Side-chain replacements in an antibody Fv directed at a DUF2283 domain-containing protein

The site on this DUF2283 domain-containing protein posed a mixed chemical problem: acidic side chains lay among hydrophobic ones, so a binder had to cover nonpolar surface without burying carboxylates unpartnered.

Target sequence: MNDEIKNYEYEDDLDILYINNNPTKQKPISNLVAGNFVIDIGETGKVLGVEIDCASKIFNFPSEQLKNLQTAKVQVMKIGNMLTLGIIITTKMKEHSFQFAIQQESNQTNKIPIASC

Starting Fv: VH: QVQLVQSGAEVKKPGASVKVSCKASGYTGTRRYANWVRQAPGQGLEWMGWIYSYYDVDNYAQKVQGRVTMTADTSTSTAYMDLRSLRSDDTAVYYCARGSGSITSYIMRVWGQGTTVTVSS VL: DIVMTQTPLSLSVTPGQPASISCKSSQSLVDYQGRTFTYWYLQKPGQPPQLLIYKVSNRFSGVPDRFSGSGSGTDFTLKISRVEAEDVGIYYCMQSGITPATFGQGTKVEIK

In silico complex, binder last:
Amino acid sequence: MNDEIKNYEYEDDLDILYINNNPTKQKPISNLVAGNFVIDIGETGKVLGVEIDCASKIFNFPSEQLKNLQTAKVQVMKIGNMLTLGIIITTKMKEHSFQFAIQQESNQTNKIPIASC
Amino acid sequence: QVQLVQSGAEVKKPGASVKVSCKASGYTGTRRYANWVRQAPGQGLEWMGWIYSYYDVDNYAQKVQGRVTMTADTSTSTAYMDLRSLRSDDTAVYYCARGSGSITSYIMRVWGQGTTVTVSS
Amino acid sequence: DIVMTQTPLSLSVTPGQPASISCKSSQSLVDYQGRTFTYWYLQKPGQPPQLLIYKVSNRFSGVPDRFSGSGSGTDFTLKISRVEAEDVGIYYCMQSGITPATFGQGTKVEIK
């Protein structure tokens, strides 16, 4: 039986994927917006969750497979003013990895395409 | 299909409180915003605030700050809005709406049927 | 609070003719990342509001292609290329980029 509460959610009618990275339920106090990414930031500067607008286009990945995700997680590395997000999803029993770099002082990223829905 | 079903109409006296419920069904996940929007008779829409169910975090409009509490029970997929110290100008239809996205994005794609709250002496 | 000002407040339209609704914000809604969070809702008689357009110009699922949104900065427009009887109701613009979220005062659209 599937877990009633998942750390991720995909809204197919809006093409929005959210991945929670906050098992301790720390309260978000701010966010960082970069391209199609919105990143929830906690009191300690920790990345609590990541929202991805137009996710199927950002990942170049069929929305039907995003509807049927089995797992999703985000791994974070901070180097100076740059956040690197490793996004790891499992669908159809296969793991897929995506990596994005976000510069906190601008709305441009070196690895994030900007897509319109 | 996502559906939001709200509790029934309420008649209250000034100074009382009201708690409106909003039950969601048809969702595949439980980590959703619930926005509350009210509409006084013959008037436009007024955003009151939201609760983000997973974090149990809220954000209220200044106009109702201190008088409102928004909560959620993820096990029943139900959001609640408790408005206290009611005044006659709180008479309105109260809508819950599912917001999606982050703490800065209020995409209200699904709305409840509305709950009429009447405050009269 | 951001004031969203709609014009006109009332429209009477011959079926099949276009309609255009303007929404102006009291200040720029472009955030520091260049994004804009404005929306259009329709409230049909006796019904709750329903989403038409999100993030300026994105049409919500199931919304007919005769509806389109556009704009930037402080000026936003909803257009209906051919008004039909089912389009009757009150149209609201909304912004969420600057807390608190605020709605325009509404534009009533009727068929004449």

All structures and outcomes described here were predicted computationally, and none was measured. Numbering is sequential along each chain; binder residues are marked VH or VL, and unmarked residues belong to the target. Each variant was made from, and compared with, the best design so far, termed the working design.

For the VH p.Gly101Ala + VL p.Phe60Trp variant, predicted binding deteriorated. VH Gly101 had grazed Glu51, and VL Phe60 had rested against Asp13 and Leu14. Both replacements added bulk, but the variant could not be placed reliably, leaving the cause unresolved.

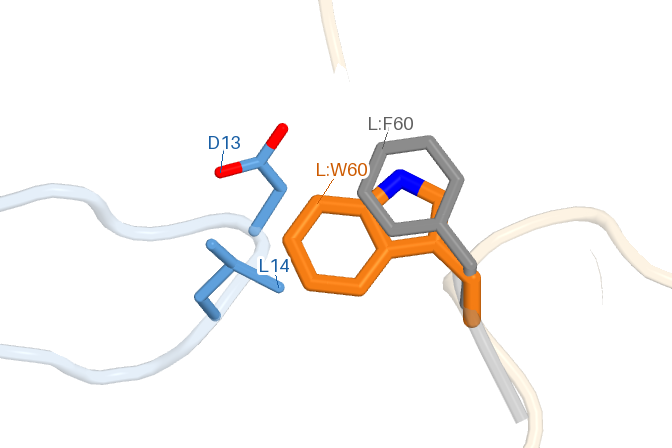
VL p.Phe60Trp is overlaid on the earlier pose near Asp13 and Leu14, with the old side chain gray, the new one orange and target residues blue. Throughout, dashed lines are the polar contacts of just the one model drawn; the text goes by what most predictions agree on, which may be fewer bonds.

VH p.Arg31Ser appeared beneficial to modelled binding and was carried forward. The CDR-H1 arginine had only brushed Glu9, and serine made no stable contact. The pose shifted, however, and neighbouring VH Arg32 hydrogen-bonded to the backbone of Lys6 and Tyr8, suggesting an indirect benefit.

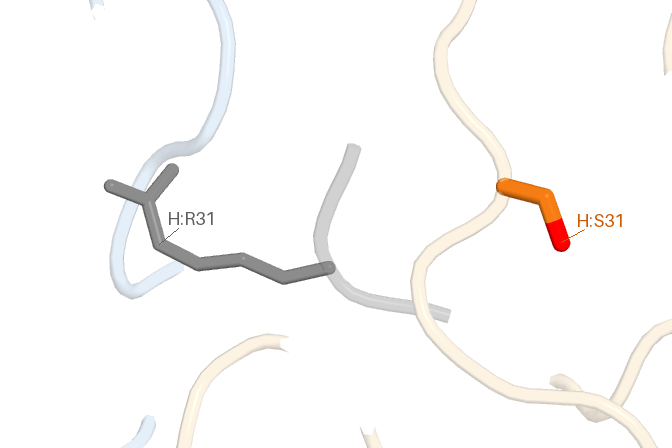
VH p.Arg31Ser is shown with the old binder overlaid on the new pose and no target residue close enough to draw.

In the presence of VH p.Asp58Tyr + VL p.Gln33Tyr, computed binding appeared diminished. VH position 58 kept its backbone hydrogen bond to Lys27. In a shifted pose, VL Tyr33 reached Ile41, Gly45 and Gln104, whereas glutamine had hardly engaged the target. These added contacts did not explain the decline.

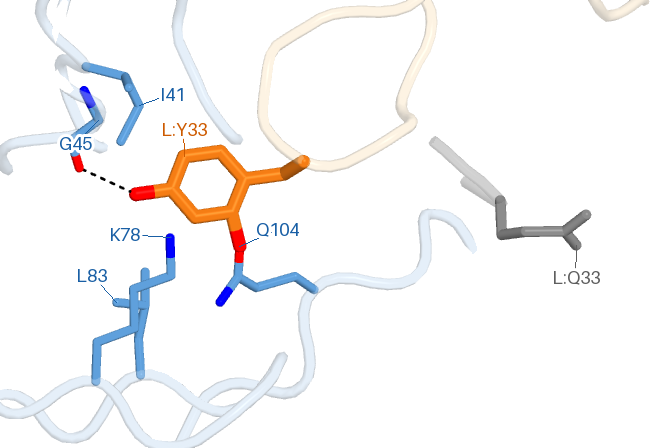
VL p.Gln33Tyr is shown near Ile41, Gly45 and Gln104, with the old binder overlaid on the new pose.

VL p.Arg35His + VL p.Phe37Tyr seemed to diminish predicted affinity greatly. Both original CDR-L1 residues had covered Val33; histidine still did, but tyrosine scarcely reached it. A hydroxyl may have suited this nonpolar patch poorly, although neither replacement was tested alone.

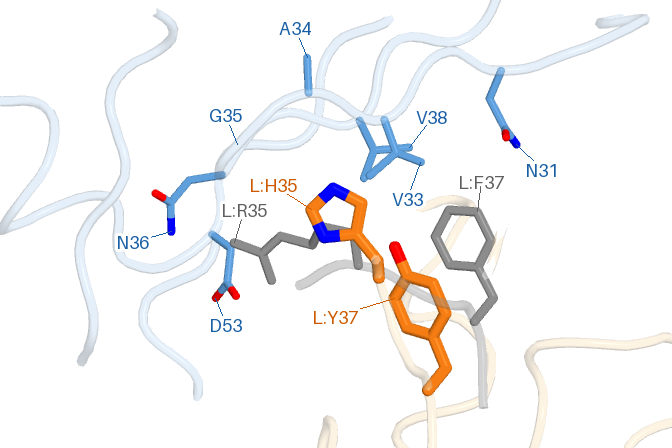
VL p.Arg35His + VL p.Phe37Tyr is shown around Asn31, Val33 and Val38.

For the VH p.Ser100Met + VL p.Phe60Asn variant, modelled binding deteriorated sharply. Methionine lay along Glu9, Tyr10, Glu11 and Ile16 but lacked serine's hydrogen bond to Glu11. Asparagine surrendered most of the phenyl ring's contact with Asp13 and Leu14, plausibly leaving the leucine more exposed.

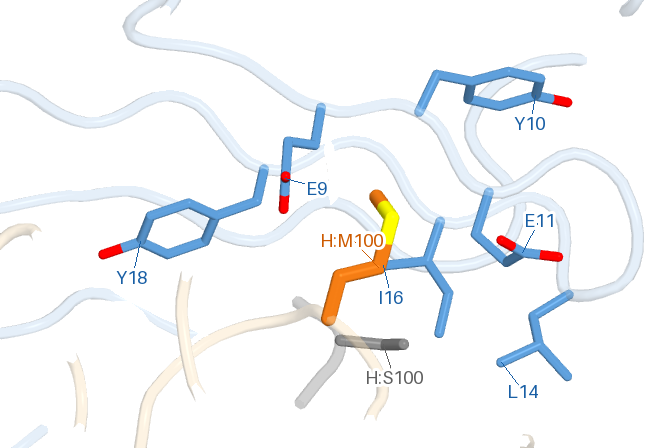
VH p.Ser100Met is shown beside Glu9, Tyr10, Glu11 and Ile16.

VH p.Tyr54Trp + VH p.Ser105Trp appeared detrimental to predicted binding. In CDR-H2, VH Trp54 left Ile5 and Lys6 for a patch including Tyr8, Tyr18 and Asn20. VH Trp105 traded serine's hydrogen bond to Glu51 for a glancing contact with Val38, and VH Arg32 lost its bonds to the target backbone. The larger rings apparently could not offset those polar losses.

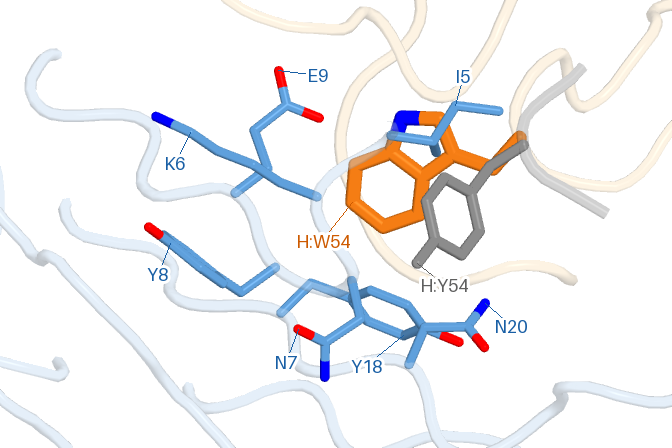
VH p.Tyr54Trp is shown among Ile5, Asn7, Tyr8, Tyr18 and Asn20.

In the presence of VL p.Phe37Asn, computed binding appeared diminished. Phenylalanine had pressed against Val33, whereas the small, polar asparagine found no lasting partner, and VH Arg32 also lost contact with Tyr8. This single replacement suggested that Val33 favored a hydrophobic cover.

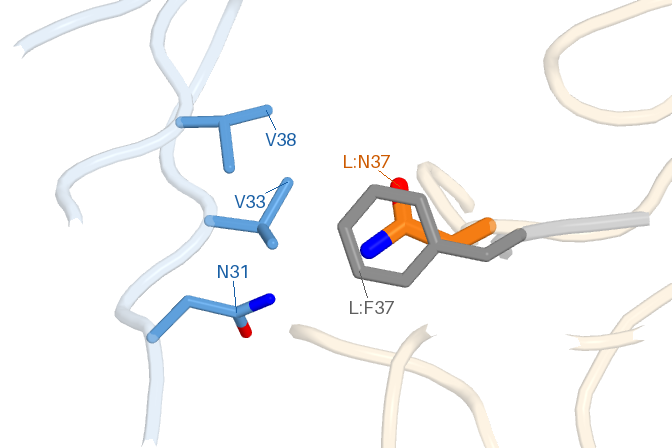
VL p.Phe37Asn is shown with Asn31, Val33 and Val38.

VH p.Ser102Leu seemed to diminish predicted affinity severely. This CDR-H3 serine had nestled against Tyr18 and Glu51, hydrogen-bonding to Asp40 and, through its backbone, to Glu51. No dependable pose emerged for leucine, so crowding remained only a possible explanation.

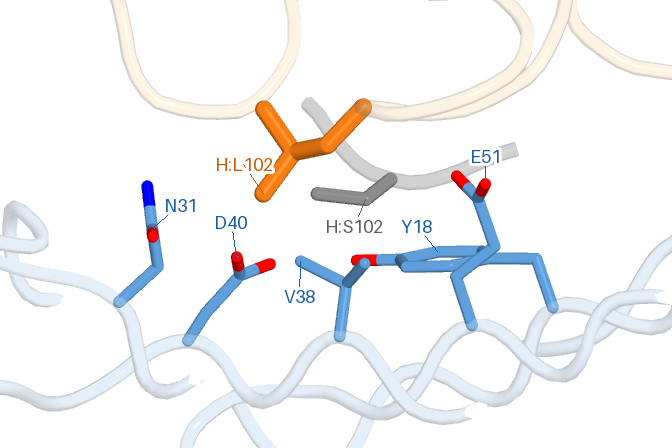
VH p.Ser102Leu is shown with Tyr18, Asp40 and Glu51.

For the VH p.Ser102Phe + VH p.Arg109Asn variant, modelled binding deteriorated markedly. The pose shifted, with phenylalanine keeping the backbone bond to Glu51 but facing Asn31 and Val38 instead of Tyr18 and Asp40. Asparagine forfeited arginine's salt bridges to Glu11 and Asp13 and only skimmed Leu14. Either replacement could have contributed.

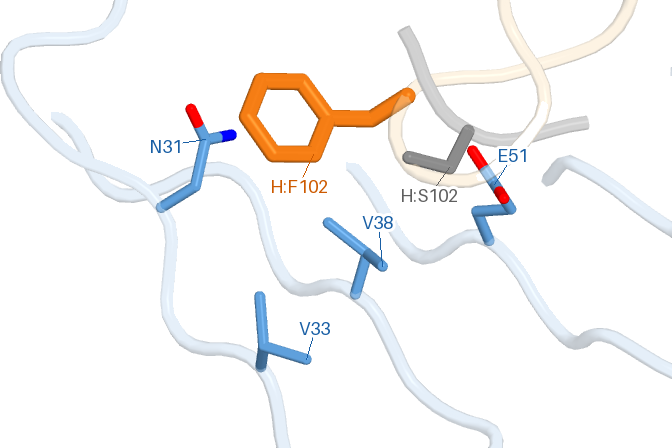
VH p.Ser102Phe is shown near Asn31, Val38 and Glu51, with the old binder overlaid on the new pose.

VH p.Asp58Asn + VH p.Ser102Tyr appeared detrimental to computed binding. VH position 58 lost its backbone bond to Lys27, while tyrosine gave up serine's bond to Asp40 and settled against Asn31, Val33 and Val38. The pose shifted again, perhaps because a ring could not fit where serine had.

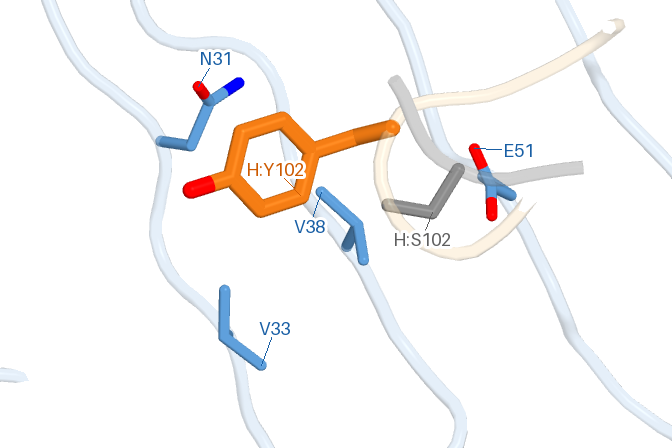
VH p.Ser102Tyr is shown near Asn31, Val33 and Val38, with the old binder overlaid on the new pose.

In the presence of VH p.Ser102Gln + VH p.Ile103Met, predicted binding appeared greatly diminished. Methionine preserved isoleucine's contact with Pro28, but glutamine left Tyr18 and Asp40 for Val38 as the pose moved. Polarity alone seemed insufficient to reproduce serine's fit.

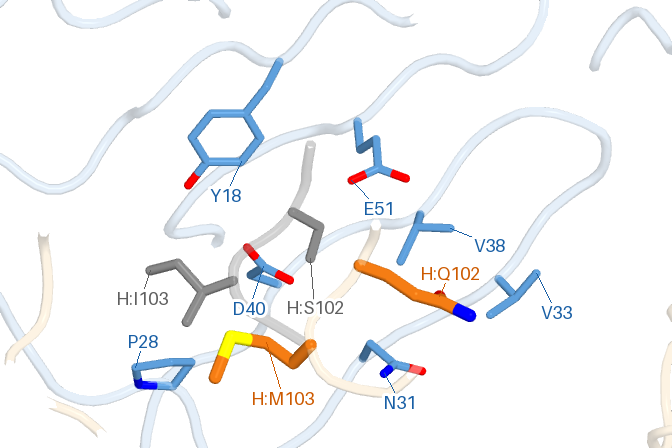
VH p.Ser102Gln + VH p.Ile103Met is shown with Tyr18, Pro28, Val38 and Asp40.

VH p.Trp50Leu + VH p.Ser102Trp seemed to diminish modelled affinity. Neither residue at VH position 50 engaged the target consistently. VH Trp102 met Asn31 and Val38 rather than Tyr18 and Asp40, and the Fv adopted a different pose, again suggesting limited room.

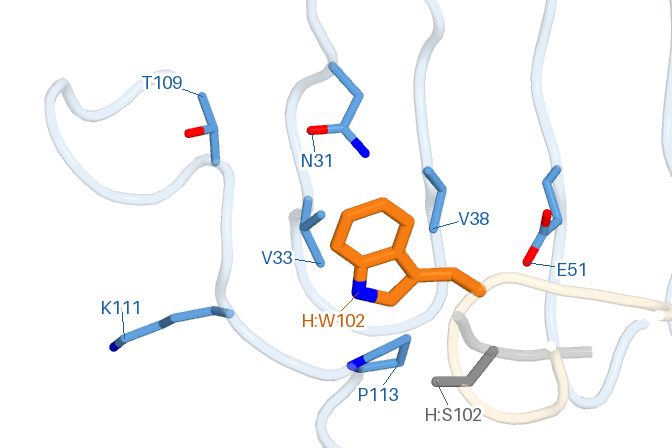
VH p.Ser102Trp is shown near Asn31, Val38 and Glu51, with the old binder overlaid on the new pose.

For the VH p.Ser102Gly + VH p.Arg109His variant, predicted binding improved, and both replacements entered the working design. Glycine retained only the backbone bond to Glu51. Histidine exchanged arginine's salt bridges for a hydrogen bond to Glu11 while still covering Leu14. Neither the serine hydroxyl nor those bridges therefore seemed essential, although the gain could not be assigned to one replacement.

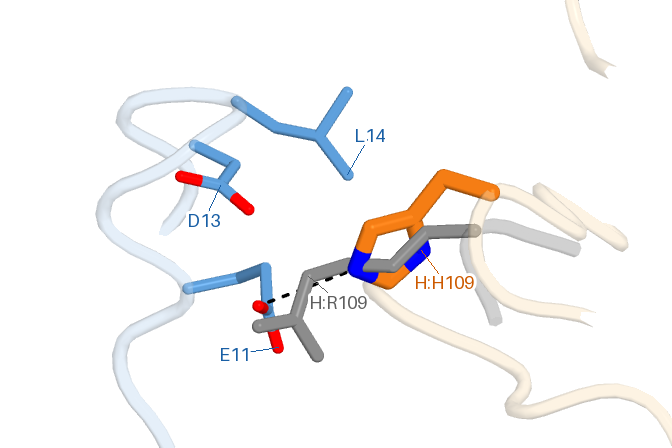
VH p.Arg109His is shown beside Glu11, Asp13 and Leu14.

VH p.Ser31Arg + VH p.Gly102Ala appeared highly detrimental to computed binding. The restored arginine found no stable partner, where serine had grazed Lys6 and Glu9. Alanine added contacts with Tyr18, Val38 and Glu51, while VH Tyr54 lost Lys6 and Asn7. Even a methyl group may have crowded the site, but arginine had already been disfavored at VH position 31.

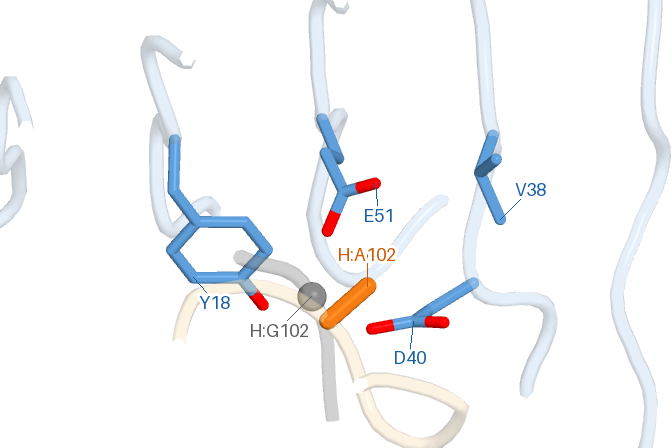
VH p.Gly102Ala is shown among Tyr18, Val38, Asp40 and Glu51.

In the presence of VH p.Ser31His + VH p.Ser100Ala, modelled binding appeared enhanced, and both were retained. Histidine made no persistent contact, and alanine stayed against Glu11 without serine's hydrogen bond. The benefit may have arisen elsewhere, since VH Trp50 now met Pro28, VL Ser61 met Asp13 and VL Ile98 met Ile29.

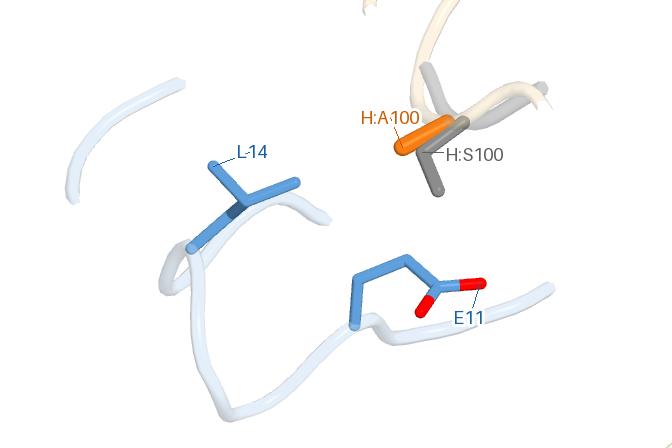
VH p.Ser100Ala is shown with Glu11 and Leu14.

VH p.Ile103Tyr seemed to enhance predicted affinity and was adopted. Tyrosine kept isoleucine's contacts with Pro28 and Asp40, including the backbone bond to the latter, while reaching Leu48 and hydrogen-bonding to Asn20 and Asn22. VH Tyr52 relinquished Asn20. A ring tipped with a hydroxyl plausibly suited this nonpolar patch bordered by amides.

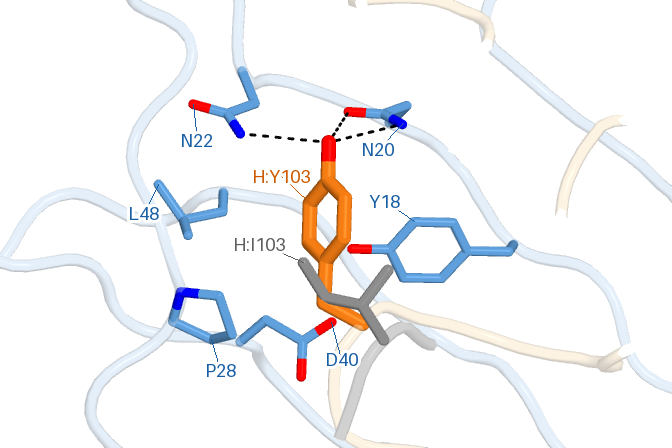
VH p.Ile103Tyr is shown among Asn20, Asn22, Pro28, Asp40 and Leu48.

This variant was the best overall and was predicted to bind far better than the starting Fv. Its net changes, all in VH, were p.Arg31His + p.Ser100Ala + p.Ser102Gly + p.Ile103Tyr + p.Arg109His.

Final Fv: VH: QVQLVQSGAEVKKPGASVKVSCKASGYTGTHRYANWVRQAPGQGLEWMGWIYSYYDVDNYAQKVQGRVTMTADTSTSTAYMDLRSLRSDDTAVYYCARGAGGYTSYIMHVWGQGTTVTVSS VL: DIVMTQTPLSLSVTPGQPASISCKSSQSLVDYQGRTFTYWYLQKPGQPPQLLIYKVSNRFSGVPDRFSGSGSGTDFTLKISRVEAEDVGIYYCMQSGITPATFGQGTKVEIK

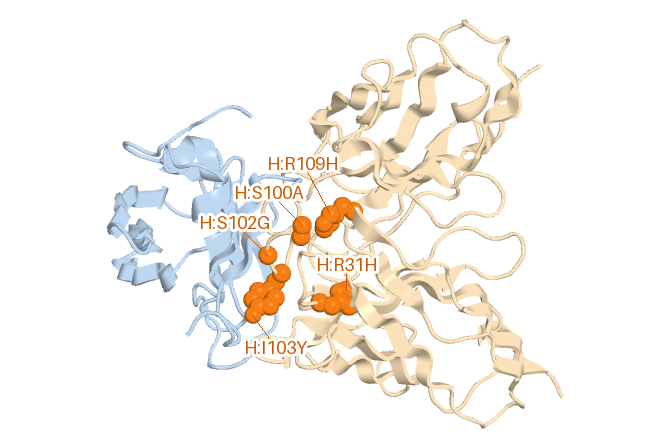
The final complex is shown with the target pale blue, the binder pale orange and side chains that differ from the start as orange spheres.

The predictions favored an interface centred on CDR-H3, with a small residue at VH position 100, glycine at VH 102 bonding through its backbone to Glu51, and tyrosine at VH 103 spanning Pro28, Asn20 and Asn22. Carboxylates had polar partners: VH Arg98 for Glu9 and Glu11, VH His109 for Glu11, VH Thr104 for Asp40 and VL Lys55 for Glu51 and Asp53, although of these only VH 109 was varied. Around that centre, the favored designs kept VH Arg32 on the target backbone and aromatic cover from VH Tyr54 on Ile5, VL Phe37 on Val33 and VL Phe60 on Leu14. The predictions argued against arginine at VH 31, bulk at VH 102 and polar replacements for those phenylalanines, and larger side chains often fared worse despite touching more of the target.